The target is a DUF4123 domain-containing protein from Burkholderiaceae.

Target sequence: MATERFDWIDPYPARTLPRLRQVLDAPLTHGRWYALVDMGFSPTLREALAALNPDGAVIALYEGVYDGDGLLEISPCVTPLPDDAAHRAEVCAGLLRETDGRPMLSVLRAAHGLDALVAHLRGQMEARAADDEAFLVRLADTRCVPTWAGVLTPAQRARFFAGIDAWWLFDRAASLVELDVAPAGSETATGADDGEPYRLDGEQIAALRHASKIDTLLFHVRQRPESFGRLTATPSQAYACVSEAWAKEDVPPSAGARQALDALEAAGWLVPAEVSA

Starting binder sequence: MKTFTDSISDFSLSDFSDEEILDYIDSDYVIFYDKDGIVKVPEYGSLIKIKNNKIYFLRDNKLYIYKFED

A model of the two together, with the target as the first chain:
């Protein structure tokens, strides 16, 4: 009920497919476009892809790396997009339908073939905090990847984006945006990839947590309108409102939920649910 | 597939007051109860916690615990 698909990102605008085609149909001399998708947000996407692009492999990053029941259902997955522009447009239309409102769709251009790209991305999935706590990186959740890329050091960025020429994703506003993956001259940074987990310091961890607490707060607020009021903002509007309020007040990460609610109410985004009616 | 968090039973946000919900959101972790006691899961959004060959995946008000083999 309260977990409708529009809870995560804004709905795709009407011109989304044309905009995506403008990116993907640009002439290529080499390399290939891939979709990177977070299957945990759609139980039907794998079947839809099989129907739309039956010759395209869909490779789960966790497969063969972590042996456990049910892990493939939440895995990031990679699939090559068709070379034929008309077929690619049909696949993209299907992808947009299956991912609408969900932070799950990126398109990547890589010099890697499919197996090499999968092997590369598998090497980027693990991180450790300073206290040696172990984590998996949500590299297919489009709310998370920009923050992740933003906290990385230059060497870590060079490692993460090695062999990837373009990374486009749909942000919280459902706008198609490009990450800065490989500025000229940065491909040769000391980003050697030995397959070891990323080491994150406290500032990197704090920045990742800051963004996730906003998303978590908004998710819970949406589920209890009789308690918090009915949230009328789109996901991107609500996120921006809280982010702006916390920046102004210099709110520490461990406090601020009440302040966020106050900011949403002051902006007119929380209306009484009239639950006594 | 198995979701071990549901076996802790009764963890539901509907059982908590608004103040308790806000306190959980403000903490550095989300607290769950399992058969062996309290489980604290750091909430870092971009990072999914791994411990003792388990992945603690928080989504949609539920904690999913996926066990993987060595």
């Amino acid at each position: 009920m309260a977990t409708e698909r529009f809870d995560w990102i804004d709905p795709y605008p009407a011109r989304t497919l044309p905009r995506l085609r403008q990116v993907l149909d640009a002439p290529l001399t080499h390399g290939r476009w891939y979709a990177l998708v977070d299957m945990g947000f759609s139980p039907t996407l794998r079947e839809a892809l099989a129907a739309l692009n039956p010759d395209g492999a869909v490779i789960a990053l966790y497969e063969g790396v972590y042996d456990g029941d049910g892990l493939l259902e939440i895995s990031p997955c990679v699939t090559p997009l068709p070379d034929d522009a008309a077929h690619r447009a049909e696949v993209c239309a299907g992808l947009l339908r299956e991912t609408d409102g969900r932070p799950m769709l990126s398109v990547l251009r890589a010099a890697h073939g499919l197996d090499a790209l999968v092997a590369h991305l598998r090497g980027q999935m693990e991180a450790r905090a300073a206290d040696d706590e172990a984590f998996l990186v949500r590299l297919a959740d489009t709310r998370c990847v920009p923050t992740w890329a933003g906290v990385l050091t230059p060497a870590q960025r060079a490692r993460f984006f090695a062999g990837i020429d373009a990374w486009w994703l749909f942000d919280r506003a459902a706008s198609l945006v490009e990450l800065d993956v490989a500025p000229a001259g940065s491909e040769t940074a000391t980003g050697a990839d030995d397959g070891e987990p990323y080491r994150l310091d406290g500032e990197q961890i704090a920045a990742l947590r800051h963004a996730s607490k906003i998303d978590t707060l908004l998710f819970h607020v949406r589920q209890r309108p009789e308690s918090f009021g009915r949230l009328t903002a789109t996901p991107s509007q609500a996120y921006a409102c809280v982010s702006e309020a916390w920046a102004k007040e210099d709110v520490p990460p461990s406090a601020g939920a009440r302040q966020a609610l106050d900011a949403l109410e002051a902006a007119g985004w929380l209306v009484p649910a009239e639950v006594s009616a | 597939m198995k979701t071990f968090t549901d076996s802790i039973s009764d963890f539901s946000l509907s059982d908590f007051s608004d103040e308790e919900i806000l306190d959980y959101i403000d903490s550095d972790y989300v607290i769950f109860y399992d058969k062996d006691g309290i489980v604290k899961v750091p909430e870092y959004g971009s990072l999914i916690k791994i411990k003792n060959n388990k992945i603690y995946f928080l989504r949609d008000n539920k904690l999913y615990i996926y066990k993987f083999e060595d």

All structures and outcomes here are computed predictions, and none has been tested by experiment.

## Mutant 1: Leu47Ile and Phe68Val

This pair is a predicted regression from the baseline, which is the starting design. Binder position 47 lies in strand 4 and position 68 in a loop. Both stay hydrophobic and become β-branched, but neither design docks reliably, so contacts cannot explain the loss.

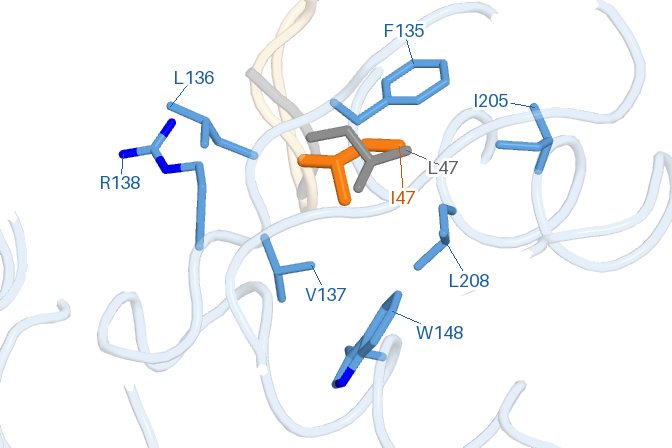
Leu47Ile near target Phe135, Val137 and Leu208, with the old side chain gray, the new one orange and target residues blue. Here and below, any dashes link polar atoms that lie close in one sampled model; some don't hold up in repeat predictions, and the text doesn't count them.

## Mutant 2: Ser27Phe

Introducing Ser27Phe lowers the binder's predicted affinity. An aromatic ring replaces a small hydroxyl side chain in helix 1. The binder's placement remains uncertain, leaving no contacts to interpret.

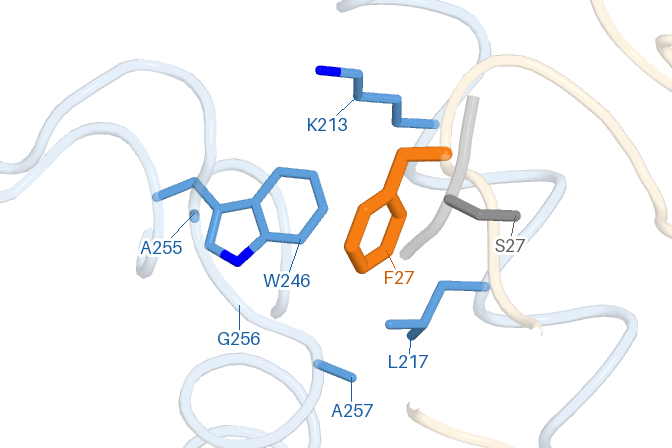
Ser27Phe near target Lys213, Leu217 and Trp246, with the old binder laid onto the new pose.

## Mutant 3: Asp26Pro and Leu47Phe

The computed affinity of this pair trails that of the baseline. Proline lacks an amide hydrogen and may disturb helix 1, while phenylalanine adds bulk to strand 4. Without a dependable pose, neither can be singled out.

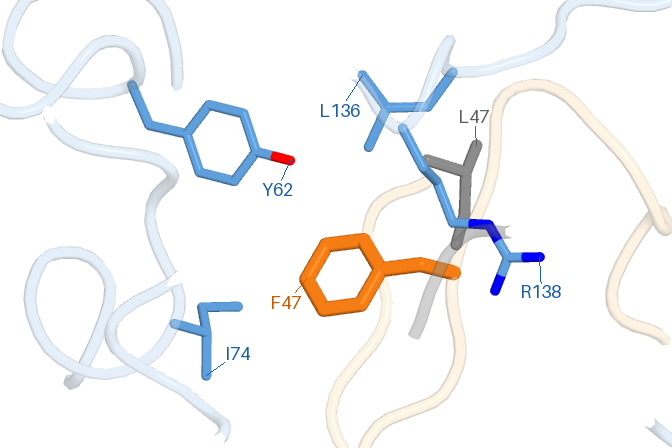
Leu47Phe near target Tyr62, Ile74, Leu136 and Arg138, with the old binder laid onto the new pose.

## Mutant 4: Leu47Arg

The predicted effect of Leu47Arg on binding is unfavorable. It puts a charge at a hydrophobic strand position, and docking is still unresolved. Isoleucine, phenylalanine and arginine have now all appeared here in poorer mutants, though only arginine is tested alone.

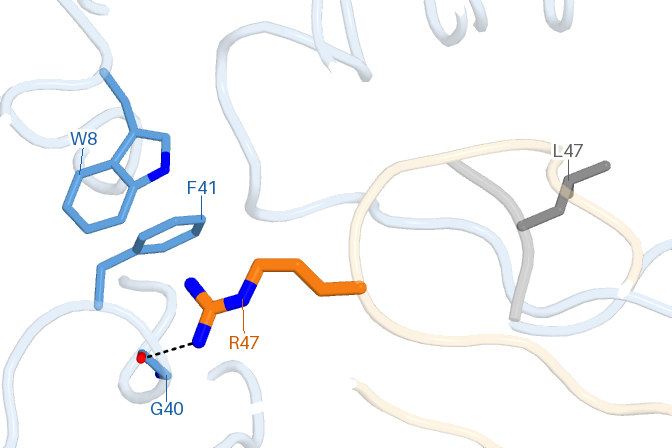
Leu47Arg near target Trp8, Gly40 and Phe41, with the old binder laid onto the new pose.

## Mutant 5: Ser46Pro

Ser46Pro is predicted to enhance affinity greatly. With serine in this loop the binder has no settled position, but with proline it docks confidently. Pro46 forms a main-chain hydrogen bond with the backbone of target Arg138, and its ring rests against target Cys144 and Leu208.

Proline restricts backbone rotation, so it plausibly holds the loop before strand 4 in a shape that fits, while also supplying nonpolar surface. This mutant becomes the baseline.

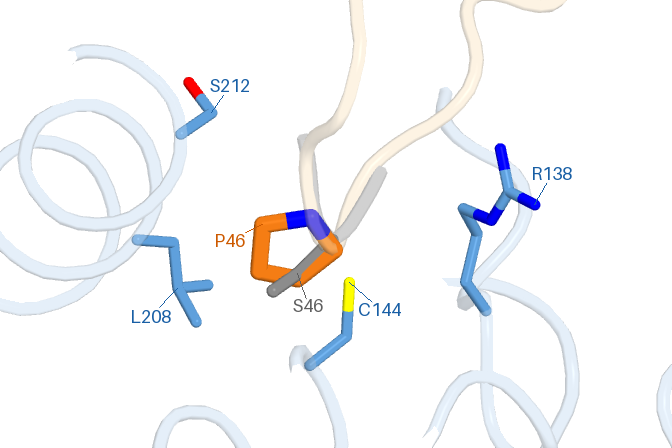
Ser46Pro with target Arg138, Cys144, Leu208 and Ser212.

## Mutant 6: Arg59Phe

In the model, Arg59Phe appears to leave the binder much worse at binding. Arg59, in strand 5, hydrogen-bonds to the backbone of target Gly40. A phenyl ring cannot make that bond, and the mutant no longer docks reliably. The target probably favors a hydrogen-bond donor here.

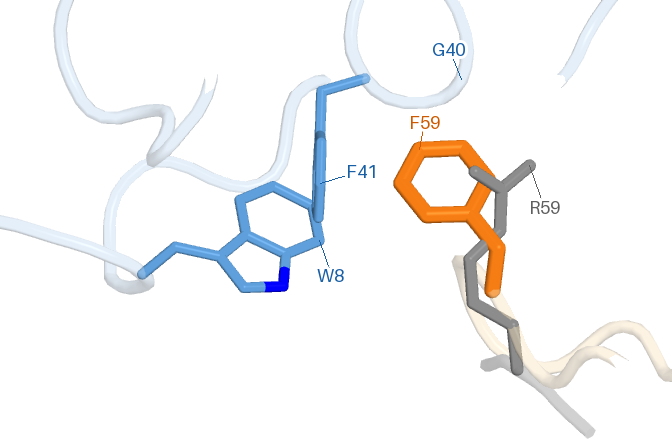
Arg59Phe with target Trp8, Gly40 and Phe41.

## Mutant 7: Ile25Val and Arg59Phe

Together these give a predicted regression from the baseline. Val25, in helix 1, touches the same target residues as isoleucine: Leu217, His220 and Ala257. This time the binder docks, with Phe59 against target Asp38, Gly40, Phe41 and Ile74, but the hydrogen bond to Gly40 is absent. Binder Asp18 also loses its salt bridge to target Arg224.

Phe59 can therefore fit, yet its packing seems a poor substitute for arginine's bond. The contacts do not show why adding Val25 softens the loss.

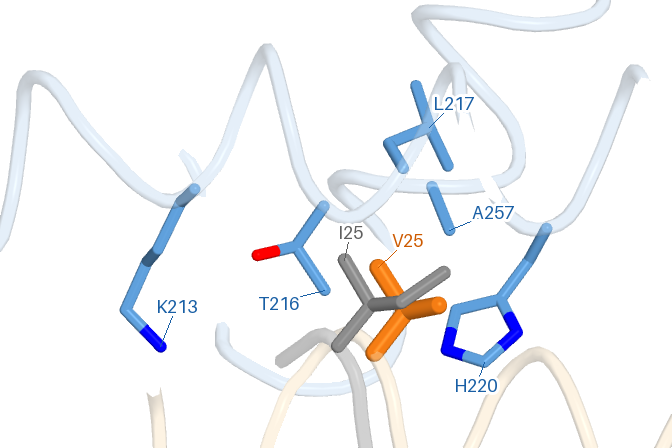
Ile25Val with target Thr216, Leu217, His220 and Ala257.

## Mutant 8: Asp26Asn and Tyr66Phe

Introducing this pair sharply lowers predicted affinity. In the baseline, binder Asp26 lies against target Ser254 and Ala255 and hydrogen-bonds to the backbone of Gly256 and Ala257. Binder Tyr66, in strand 6, covers target Gly70, Leu71 and Ile74.

Removing just a charge and a hydroxyl leaves the binder without a trustworthy pose. Asp26 sits where a target helix begins, a site that generally suits a carboxylate, but either mutation could be responsible.

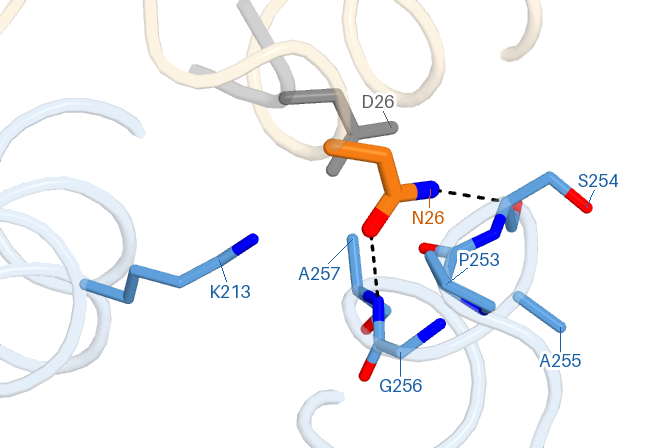
Asp26Asn with target Lys213, Ser254, Ala255, Gly256 and Ala257.

## Mutant 9: Thr5Tyr

The computed affinity with Thr5Tyr falls far below that of the baseline. Thr5, in strand 1, has no persistent contact with the target, yet the mutant loses its defined pose. The contacts offer no explanation, although an effect on the binder's own fold is possible.

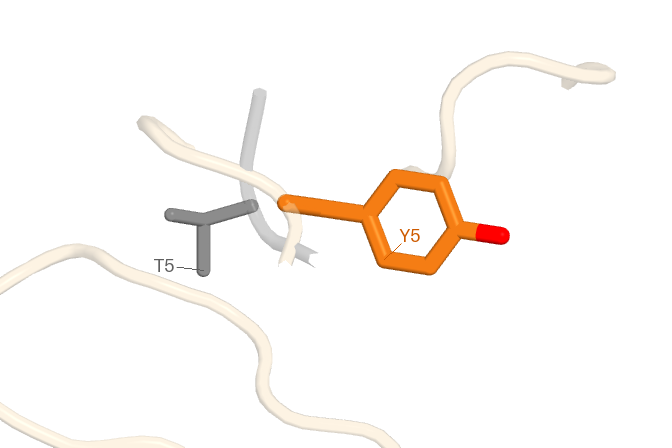
Thr5Tyr, with the variant laid onto the earlier design's pose and no target residue close enough to draw.

## Mutant 10: Phe32Ile and Asp60Glu

The prediction for this pair is favorable. Position 32, in strand 2, makes no lasting target contact with either side chain. Loop residue Asp60 only grazes target Trp8 and Phe219, whereas Glu60 lies against both, hydrogen-bonds to Trp8 and gains a backbone-mediated hydrogen bond with target His220. Elsewhere, binder Asp28 switches its salt bridge from target Lys213 to Arg209.

Glutamate's extra methylene probably provides useful reach, though Ile32 may contribute indirectly. Both mutations enter the baseline.

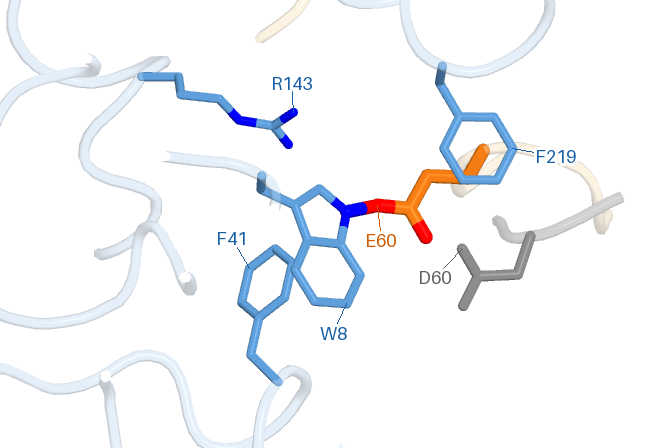
Asp60Glu with target Trp8, Phe41, Arg143 and Phe219.

## Mutant 11: Ile25Leu and Phe57Met

This variant is predicted to be roughly affinity-neutral. Leu25 keeps contact with target Leu217 and His220 and trades Ala257 for Thr216. In strand 5, Met57 retains phenylalanine's contact with target Ile74 but loses Arg138. Meanwhile, binder Tyr44 picks up target Arg138 and a hydrogen bond to Asp141.

Both sites seem to tolerate another hydrophobic shape, although opposing effects could be cancelling. The baseline is unchanged.

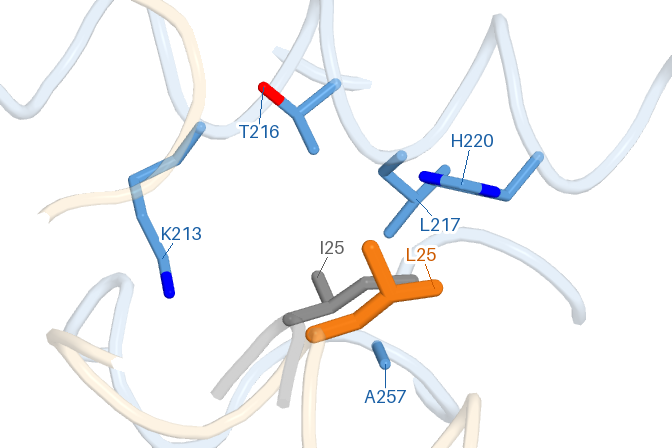
Ile25Leu with target Thr216, Leu217, His220 and Ala257.

## Mutant 12: Asp28Glu and Lys49Leu

In the model, this pair appears to leave the binder better at binding. Loop residue Asp28 has a salt bridge to target Arg209. The longer Glu28 instead hydrogen-bonds to target His210 and lies along His210 and Lys213. In strand 4, Leu49 still touches target Glu133 but lacks lysine's salt bridge to it.

Two salt bridges thus disappear in an improved design. Exposed ion pairs often contribute little because water competes for them, and leucine suits a strand, but the source of the gain is not isolated. Both mutations are carried forward.

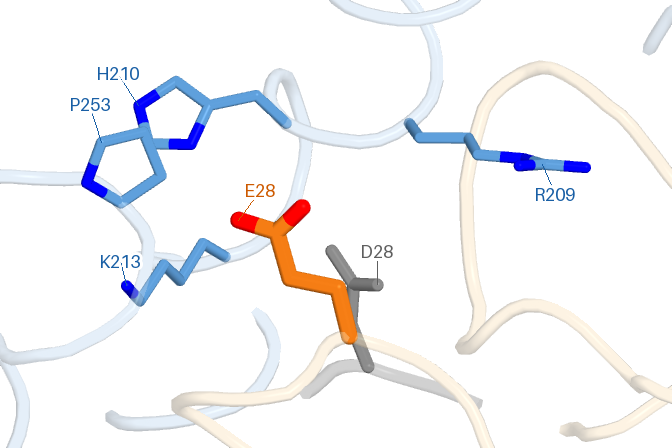
Asp28Glu with target Arg209, His210, Lys213 and Pro253.

## Mutant 13: Asp26Asn and Gly45Ser

This pair is a large predicted regression from the baseline. Binder Asp26 now has a salt bridge to target Lys213 as well as its backbone partners. Asn26 bonds to the backbone of target Ser254 and Ala257, but loses the Gly256 bond and keeps only a backbone-mediated link to Lys213.

Gly45, in the loop beside Pro46, only brushes the target, and Ser45 adds a backbone-mediated hydrogen bond with target Arg138. The lost charge may outweigh that gain, or the loop may need glycine's flexibility.

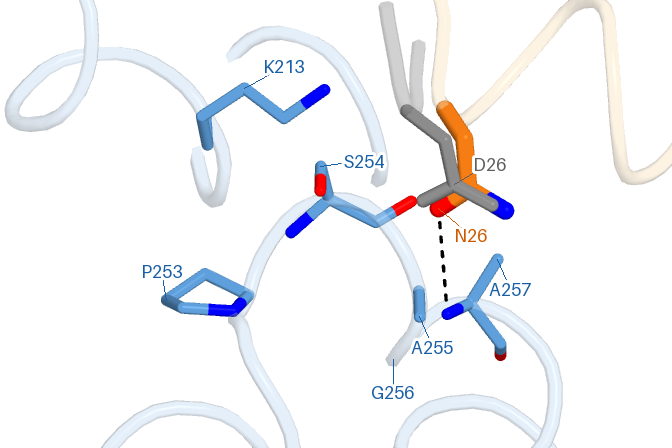
Asp26Asn with target Lys213, Ser254, Gly256 and Ala257.

## Mutant 14: Asp18Asn and Asp26Asn

Introducing these two amides into helix 1 lowers predicted affinity. Asn18 keeps aspartate's contacts with target Ser227 and Phe228, but the salt bridge to Arg224 becomes an ordinary hydrogen bond. Asn26 bonds to the backbone of target Ser254, Gly256 and Ala257 but has no salt bridge to Lys213.

Since shape and much of the hydrogen bonding survive, the loss suggests that charge matters at one or both positions.

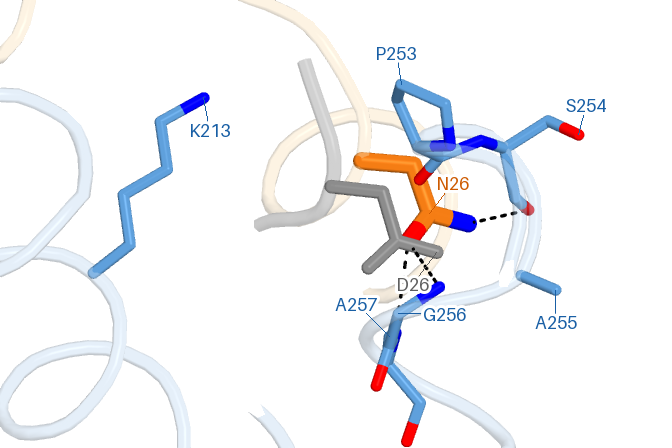
Asp26Asn with target Lys213, Pro253, Ser254, Gly256 and Ala257.

## Mutant 15: Asp26Ser and Ile48Asn

The computed affinity of this pair trails the baseline by a wide margin. Ser26 has only a backbone-mediated hydrogen bond with target Lys213, losing aspartate's salt bridge and its contacts from Ser254 to Ala257. In strand 4, Asn48 preserves the main-chain pairing with target Leu136 and still touches Arg138, but loses isoleucine's packing against Leu136.

Serine is probably too short for its site and asparagine too polar for its own, though their separate costs are unknown.

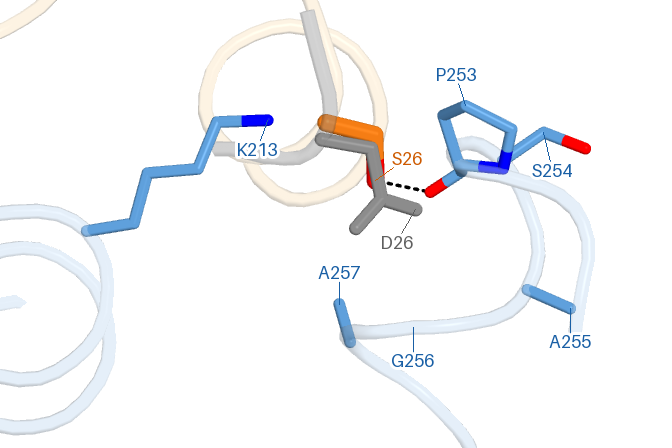
Asp26Ser with target Lys213, Ser254, Gly256 and Ala257.

## The resulting design

The best design overall is Mutant 12, which carries Asp28Glu, Phe32Ile, Ser46Pro, Lys49Leu and Asp60Glu. It docks confidently and is predicted to bind far better than the starting design.

Final binder sequence: MKTFTDSISDFSLSDFSDEEILDYIDSEYVIIYDKDGIVKVPEYGPLILIKNNKIYFLRENKLYIYKFED

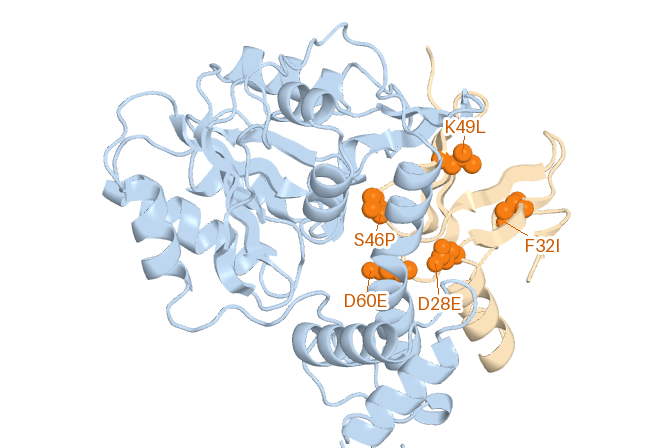
The whole final complex, with the target pale blue, the binder pale orange and side chains that differ from the start as orange spheres.

The predictions favor a binder that pairs with the target's exposed strand edge. Binder Pro46, Ile48 and Ile50 bond main chain to main chain with target Arg138, Leu136 and Ala134, respectively. Proline at 46 is the clearest single gain, and hydrophobic side chains at 47, 48 and 50 cover target Phe135, Leu136 and Leu208. Nearby, binder Phe57 and Tyr66 meet target Ile74.

Along helix 1, the favored pattern combines nonpolar residues at 21, 22 and 25, facing target Leu217, His220, Phe228 and Ala257, with aspartates at 18 and 26, facing target Arg224 and Lys213. Binder position 59 favors arginine, which reaches the backbone of target Gly40. Glutamates at 28 and 60 reach target His210 and Trp8, though each arrives with a second mutation.

The models argue against phenylalanine at binder position 59, tyrosine at 5 and, less conclusively, polar replacements at 47 and 48. They also disfavor giving up Asp26: every mutant that does so has lower predicted affinity, although none changes that residue alone.